# Reading a minibinder's interface with a Clostridium phosphoesterase

The starting design is a 78-residue helical minibinder that lays its third helix across the strands of a Clostridium phosphoesterase, with its first helix alongside.

Target sequence: MKIAIVSDSHGDLYNLDRAIESLDNIDKIIHLGDHYEDIISLNKKYNRDIIYVAGNNDWDRGDSSLKERLIDIEGLKIFLSHGHRYGIHYGIDKLYYRAKELNADVVLFGHTHRQFYELYDGITFFNPGSIAYPRDIGPGFGLIDINQGEFTIFPMRMQSV

Starting design: SSLRRRLDDLERSIDSMESPKLEKLKAALQGELAKLKERVSAGKGSSPRQLRRAMRQIIQKMMAIRQKEAEAAEEAEQ

All structures and binding outcomes here are computed predictions, not measurements.

On helix 3, the binder's Met55, Ile59 and Met63 cover a patch formed by the target's Tyr117, Phe154 and Pro155. Salt bridges flank it: binder Arg49 and Arg52 pair with target Glu150, and binder Glu74 with target Arg114. From helix 1, Arg5 pairs with the target's Asp24, and Arg6 lies against its Leu143 and Phe154.

Each round makes one or more changes to the template, the best binder so far, and is compared with it.

## Helices 1 and 3 along the target's strands

Q: What do R56Q and Q67D, both on helix 3, do to the starting design?

A: The pair comes out far behind in the prediction. Binder Arg56 rests on the target's Thr152, while Gln67 grazes its Phe116 and Tyr117. The variant cannot be placed with confidence, so there are no new contacts to read, and either change could be responsible.

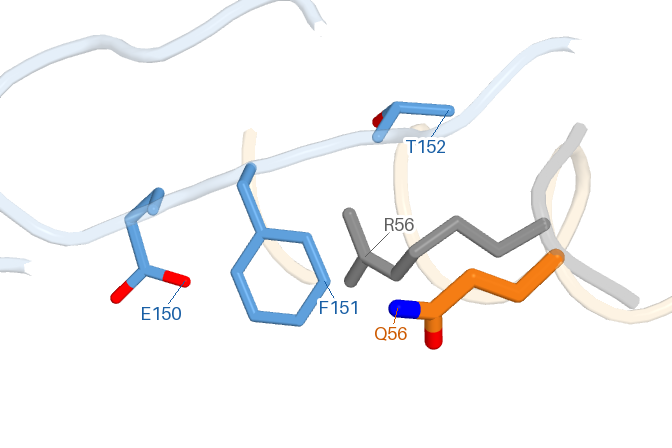
R56Q near target Glu150, Phe151 and Thr152, with the old side chain gray, the new one orange and target residues blue. Each close-up shows one of several predicted models, with close polar atoms joined by dashes; only those that persist from model to model count as bonds in the text.

Q: How do S2K and R5Y fare at the start of helix 1?

A: They finish behind in the prediction, and the pose is again uncertain. Tyrosine cannot reproduce binder Arg5's salt bridge to target Asp24, and lysine puts positive charge where Ser2 brushed the target's Lys2. Either might hurt.

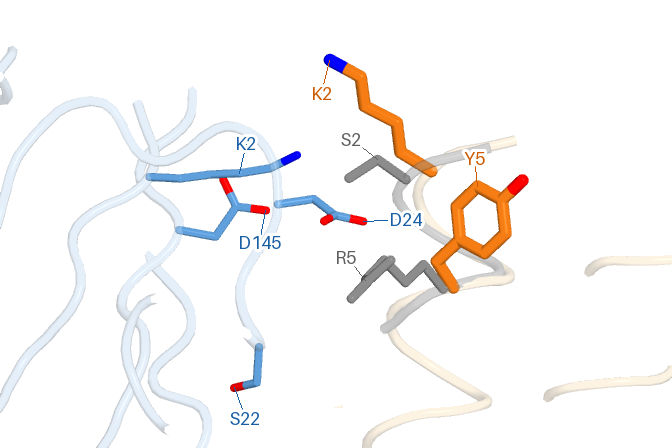
R5Y and S2K, overlaid on the template's pose, with target Lys2, Ser22, Asp24 and Asp145.

Q: What happens with R52H on helix 3?

A: The prediction puts it far ahead. Arginine offered a salt bridge to target Glu150. Histidine instead nestles against the target's Asp145, Glu150 and Phe151 and hydrogen-bonds to Thr152, including its backbone. A compact ring with polar nitrogens seems to fit this strand better than a long, flexible chain. Nearby, binder Met55 gains contact with target Thr152, and binder Arg56 moves from that residue to Phe151. R52H joins the template.

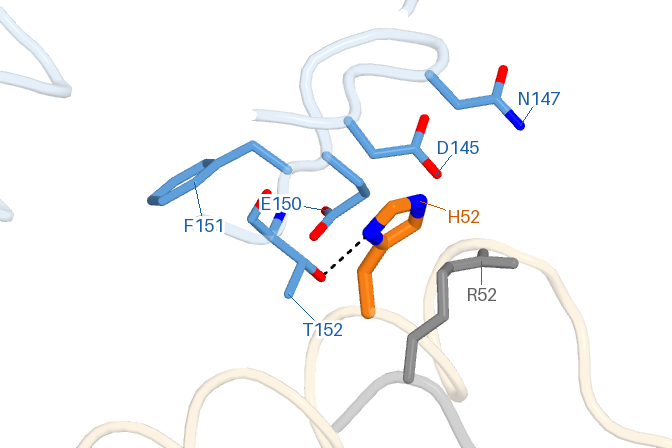
R52H among target Asp145, Asn147, Glu150, Phe151 and Thr152.

Q: And R6A on helix 1?

A: It falls behind in the prediction. Alanine still touches target Phe154, as arginine did, and binder Arg56 regains contact with target Thr152. The contacts offer no clear explanation, though a methyl group can cover less surface than arginine's long stem.

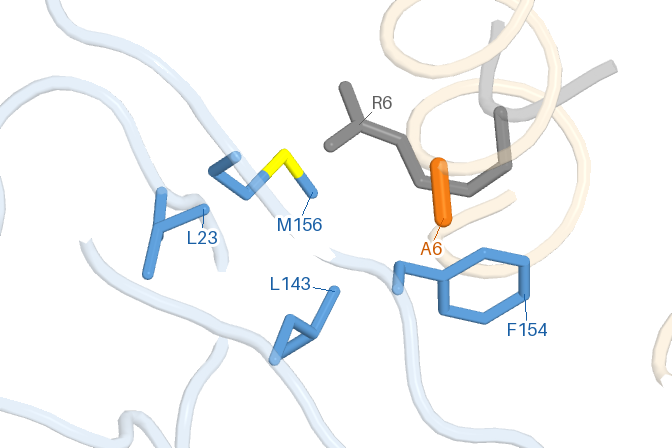
R6A beside target Leu23, Leu143, Phe154 and Met156.

Q: Where does L3F, on the same helix, land?

A: Behind the template in the prediction. Neither side chain keeps in contact with the target, yet binder His52 loses its hydrogen bond to the backbone of target Thr152. The bulkier ring may disturb how the binder's helices sit together.

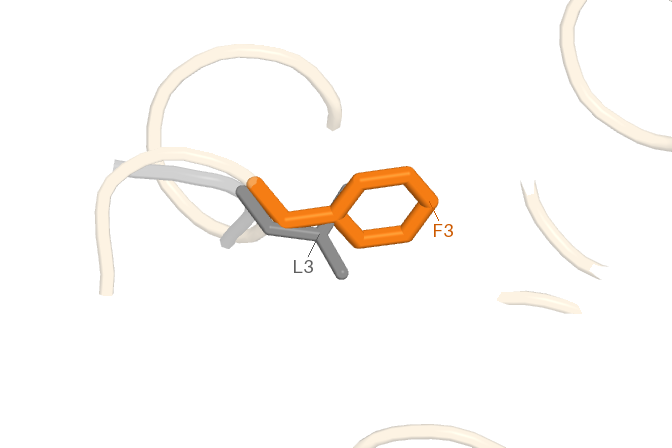
L3F, with no target residue close enough to draw.

Q: What does R56H do on helix 3?

A: It comes out far behind in the prediction. In the template, Arg56 forms a salt bridge with target Glu150, lies against Phe151 and hydrogen-bonds to that residue's backbone. Histidine turns instead to the target's Tyr117, touching it and forming a hydrogen bond. The pose shifts, and binder His52 loses much of its hold. Arginine's reach and charge probably keep this helix in register.

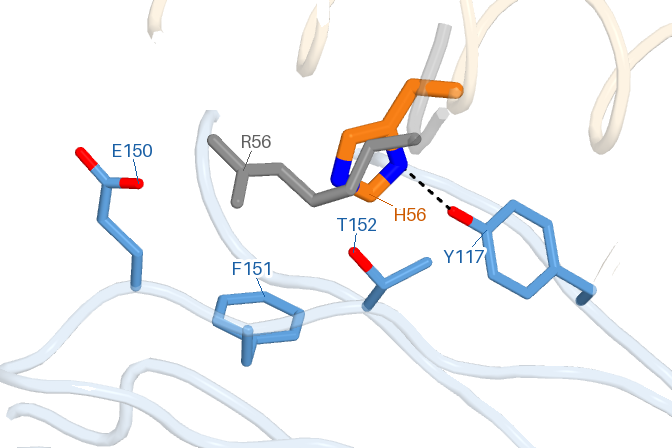
R56H with target Tyr117, Glu150, Phe151 and Thr152.

## The flanks of the site and the length of helix 3

Q: How does D9N on helix 1 combine with P48T on helix 3?

A: Together they trail in the prediction. Binder Asn9 brushes target Met156, where aspartate had no lasting contact, and Thr48 sits more fully against target Asn147 than proline did. These small gains don't explain the result.

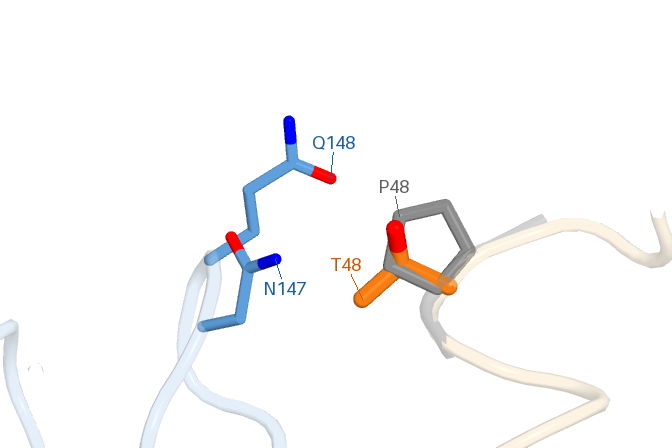
P48T next to target Asn147 and Gln148.

Q: What about R4M and D9N on helix 1 with A70E on helix 3?

A: This set comes out ahead in the prediction. Binder position 4 stays off the target, and Asn9 again grazes target Met156. Glu70 makes a salt bridge to target Arg114 that alanine could not, although it also approaches the like-charged Asp136. Binder Arg66 gains a hydrogen bond to target Gln115, and binder Gln67 settles against target Phe116. The salt bridge is a plausible contributor, but no change is isolated. All three enter the template.

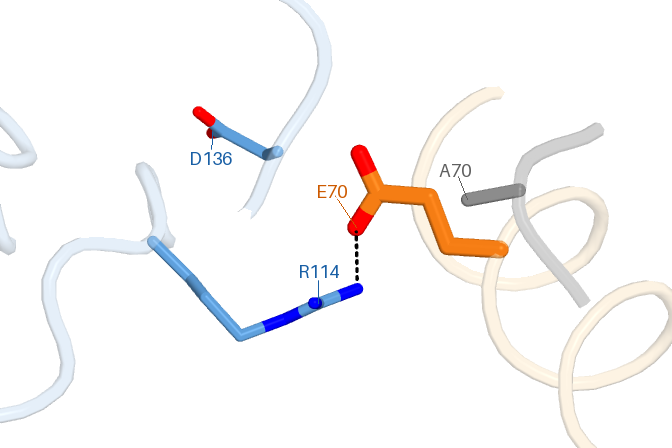
A70E with target Arg114 and Asp136.

Q: What follows from R49T, Q60F and Q67K along helix 3?

A: The variant lands far behind in the prediction. Thr49 still touches target Glu150 but lacks arginine's salt bridge. Phe60 keeps glutamine's contacts with target Tyr117 and Leu119 and adds Glu118. Lys67 pairs with that same Glu118, giving up glutamine's contact with target Phe116 and its hydrogen bond to the Tyr117 backbone. Binder Arg56 also comes off target Phe151, and Arg66 off Gln115. The new contacts apparently fail to repay the losses.

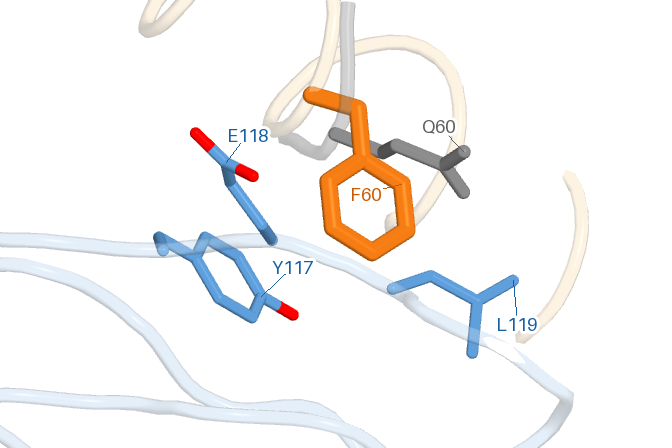
Q60F beside target Tyr117, Glu118 and Leu119.

Q: How does K24G, on helix 2, compare?

A: It comes out about level in the prediction, and the template stays. Neither residue engages the target. The salt bridge from binder Glu70 to target Arg114 disappears at no evident cost, a reason for caution about crediting it with the earlier gain.

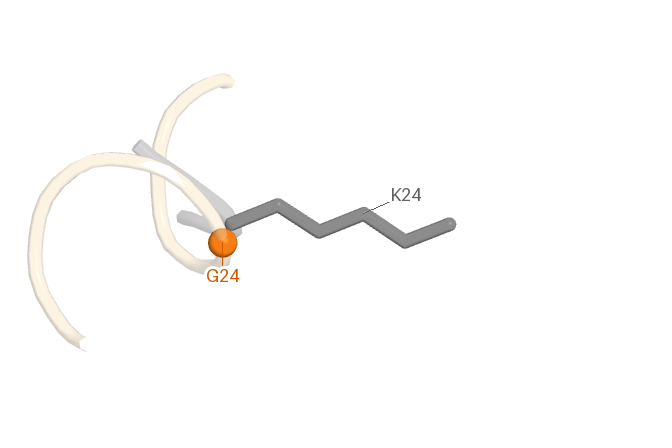
K24G, which has no target residue near enough to show.

Q: What do R66N, Q67I and E74I do toward the end of helix 3?

A: The prediction leaves them far behind, with no reliable placement. The old side chains supplied hydrogen bonds to target Gln115 and the Tyr117 backbone, plus a salt bridge to Arg114. Isoleucine's side chain can make neither kind of bond, and asparagine has a short reach. Removing binder Arg66's charge from beside target Arg157 evidently isn't enough to compensate.

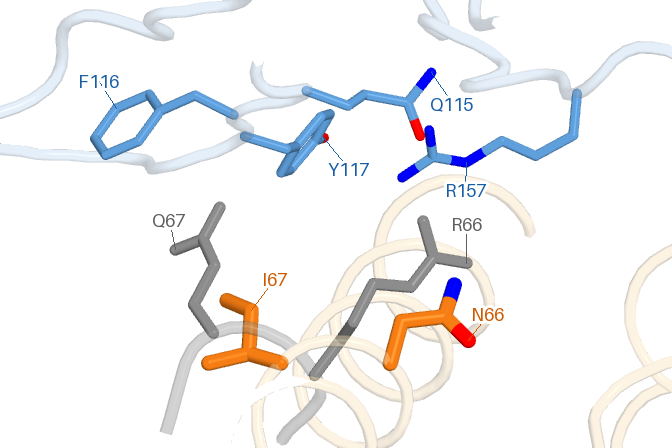
Q67I and R66N near target Gln115, Phe116, Tyr117 and Arg157.

Q: And R53N with M55S, earlier in that helix?

A: These end up far behind in the prediction. Position 53 loses only a glancing contact with target Glu150, but Ser55 hardly reaches the target's Thr152 and Phe154, which methionine covered. Binder Leu3 gains contact with Phe154, and His52 and Arg56 with Thr152, while Gln67 loses its hold on target Phe116 and Tyr117. Lost nonpolar bulk at 55 is a likely cause, though it isn't tested alone.

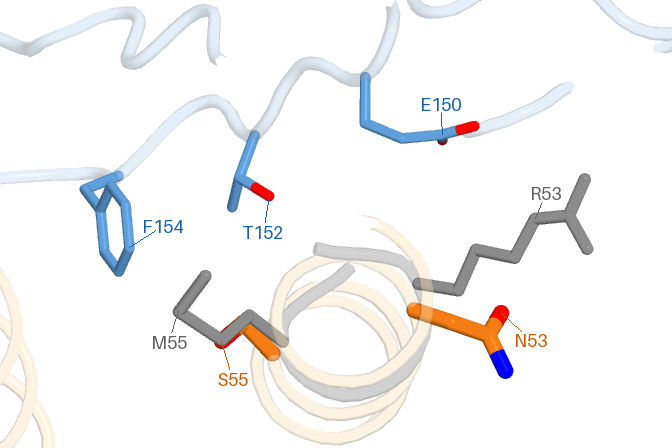
M55S and R53N with target Glu150, Thr152 and Phe154.

Q: How do R66K and Q67E perform?

A: They come out far behind in the prediction. Although both look conservative, neither new residue keeps a stable contact with the target. Lysine lacks arginine's broad hydrogen-bonding head, and glutamate lacks glutamine's amide donor, which may explain the lost bonds to target Gln115 and the Tyr117 backbone.

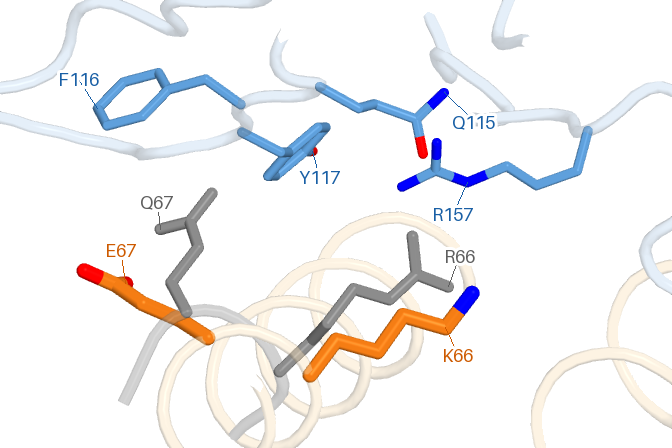
Q67E and R66K alongside target Gln115, Phe116, Tyr117 and Arg157.

## Around the target's Phe154 and Lys2

Q: What comes of three aromatic changes, R5Y, R6F and Q67W?

A: The trio finishes behind in the prediction. Tyr5 trades the salt bridge to target Asp24 for a hydrogen bond to the Ser22 backbone. Phe6 keeps arginine's contacts with target Leu143 and Phe154 and adds Lys2 and Met156. Trp67 stays on target Phe116 but drops the bond to the Tyr117 backbone, and binder Arg56, Gln60 and Arg66 each lose contacts. Added ring surface seems a poor exchange for these interactions.

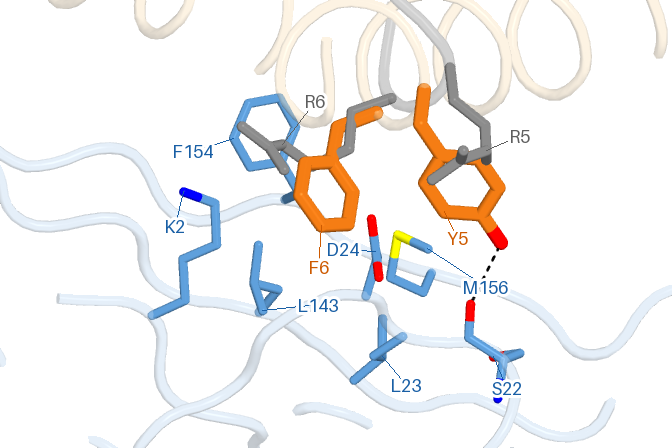
R6F and R5Y near target Lys2, Ser22, Asp24, Leu143, Phe154 and Met156.

Q: What does I59M do in the middle of helix 3?

A: This single change drops the design far behind in the prediction and leaves its pose uncertain. Binder Ile59 fits among the target's Tyr117, Phe154 and Pro155. Methionine is also nonpolar, but longer, unbranched and more flexible, so shape appears to matter here as well as hydrophobicity.

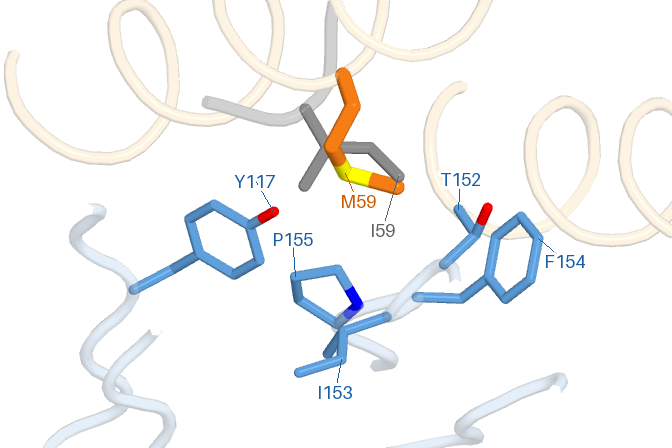
I59M with target Tyr117, Thr152, Ile153, Phe154 and Pro155.

Q: How does S2K fare by itself?

A: It comes out far behind in the prediction. The binder's serine brushes target Lys2, whereas its lysine only skims target Asn25. Repulsion between the lysines is possible and would fit the earlier round containing S2K, but such light contacts don't explain so large a drop.

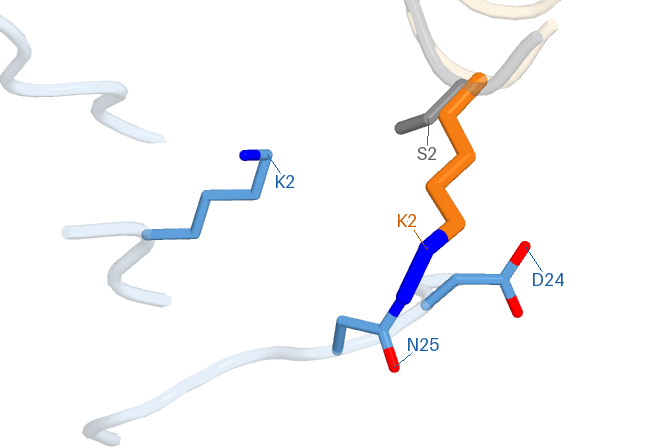
S2K near target Lys2, Asp24 and Asn25.

Q: What about R6K, R49P and Q60Y together?

A: The prediction places them far behind and settles on no dependable pose. Before the changes, binder Arg6 lies on target Leu143 and Phe154, Arg49 pairs with Glu150, and Gln60 meets Tyr117 and Leu119. Proline rules out that salt bridge and may distort helix 3, but the blame cannot be divided.

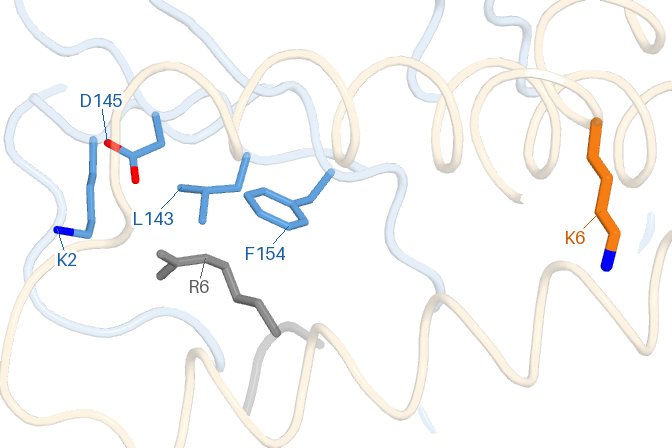
R6K, overlaid on the template's pose, with target Lys2, Leu143, Asp145 and Phe154.

Q: What is the effect of S16E on helix 1 with M55L on helix 3?

A: The pair moves ahead in the prediction. Position 16 stays clear of the target, and Leu55 keeps methionine's contact with target Thr152 while giving up Phe154, so the contacts don't account for the gain. Glutamate favors helices more than serine does, and leucine keeps the nonpolar bulk that serine lacked at 55, with less flexibility than methionine. Either could help, and both join the template.

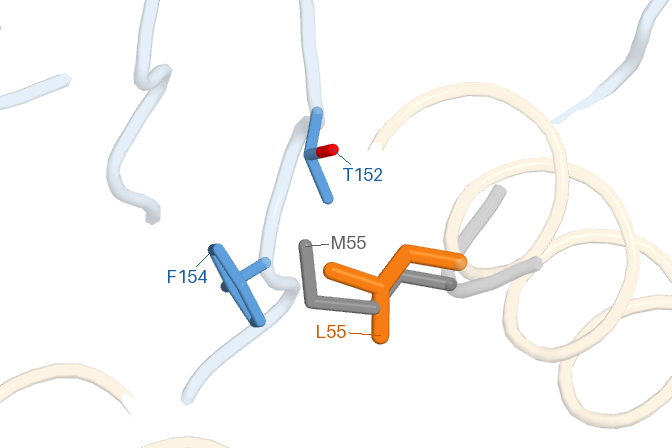
M55L beside target Thr152 and Phe154.

Q: How do R6G, R12V and P48T fare?

A: They come out behind in the prediction. In this template, binder Arg6 lies against target Lys2, Leu143 and Phe154 and forms a salt bridge with Asp145. Glycine retains only a faint touch on Phe154. Position 12 stays off the target, and Thr48 again leans on target Asn147. Binder Ser2 and Met62 gain contacts, while Gln60 loses target Tyr117. Removing arginine's side chain probably contributes, in line with R6A, and glycine and valine may also weaken the helix.

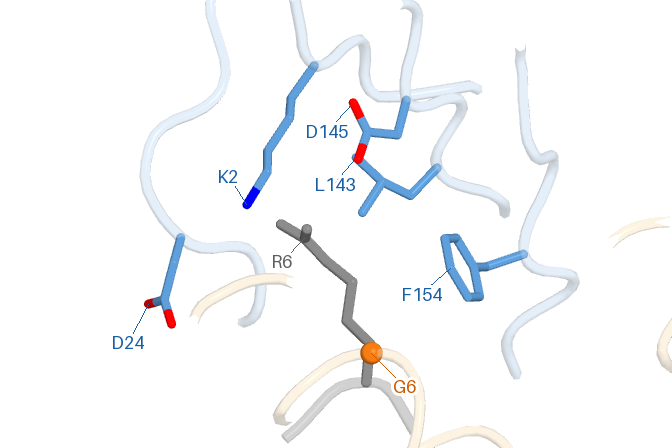
R6G with target Lys2, Asp24, Leu143, Asp145 and Phe154.

## The whole interface

The best design carries R4M, D9N, S16E, R52H, M55L and A70E. It comes out far ahead of the starting design in the prediction, with a confidently modelled interface.

Final design: SSLMRRLDNLERSIDEMESPKLEKLKAALQGELAKLKERVSAGKGSSPRQLHRALRQIIQKMMAIRQKEEEAAEEAEQ

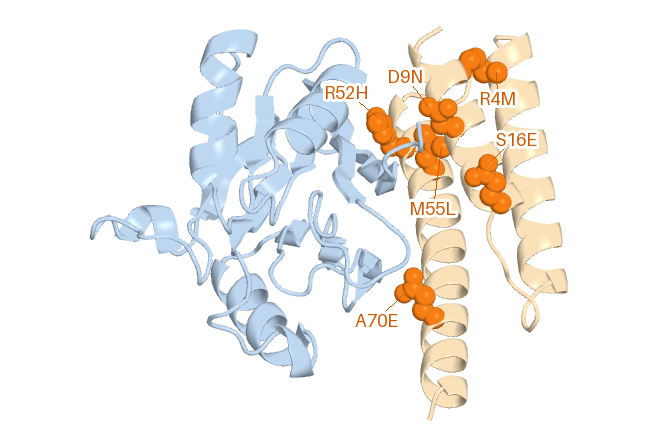
The final complex, with the target pale blue, the binder pale orange and side chains that differ from the start as orange spheres.

The predictions favor a binder whose third helix follows the target's strand from Glu150 to Pro155. The clearest evidence comes from single changes: histidine at binder position 52 to hydrogen-bond with target Thr152, arginine at 56 to reach Glu150 and the Phe151 backbone, and isoleucine at 59 to fit among Tyr117, Phe154 and Pro155. Helix 1 does best with arginine at 6, over the target's Leu143 and Phe154, and a small serine at 2.

Support for the rest comes from combined changes and is less certain. The favored binder has leucine at 55 on target Thr152, glutamine at 60 against Tyr117 and Leu119, and Arg66 and Gln67 bonding to Gln115 and the Tyr117 backbone. Around the edges, binder Arg5 pairs with target Asp24, Arg49 with Glu150, and Glu70 and Glu74 with Arg114. Binder Met63 also covers target Tyr117 and Pro155, but is never varied.

The predictions argue against lysine at binder position 2, phenylalanine at 3, very small residues at 6, histidine at 56 and methionine at 59. They also tend to disfavor giving up hydrogen bonds to the target's backbone, even in exchange for a larger ring or a new salt bridge.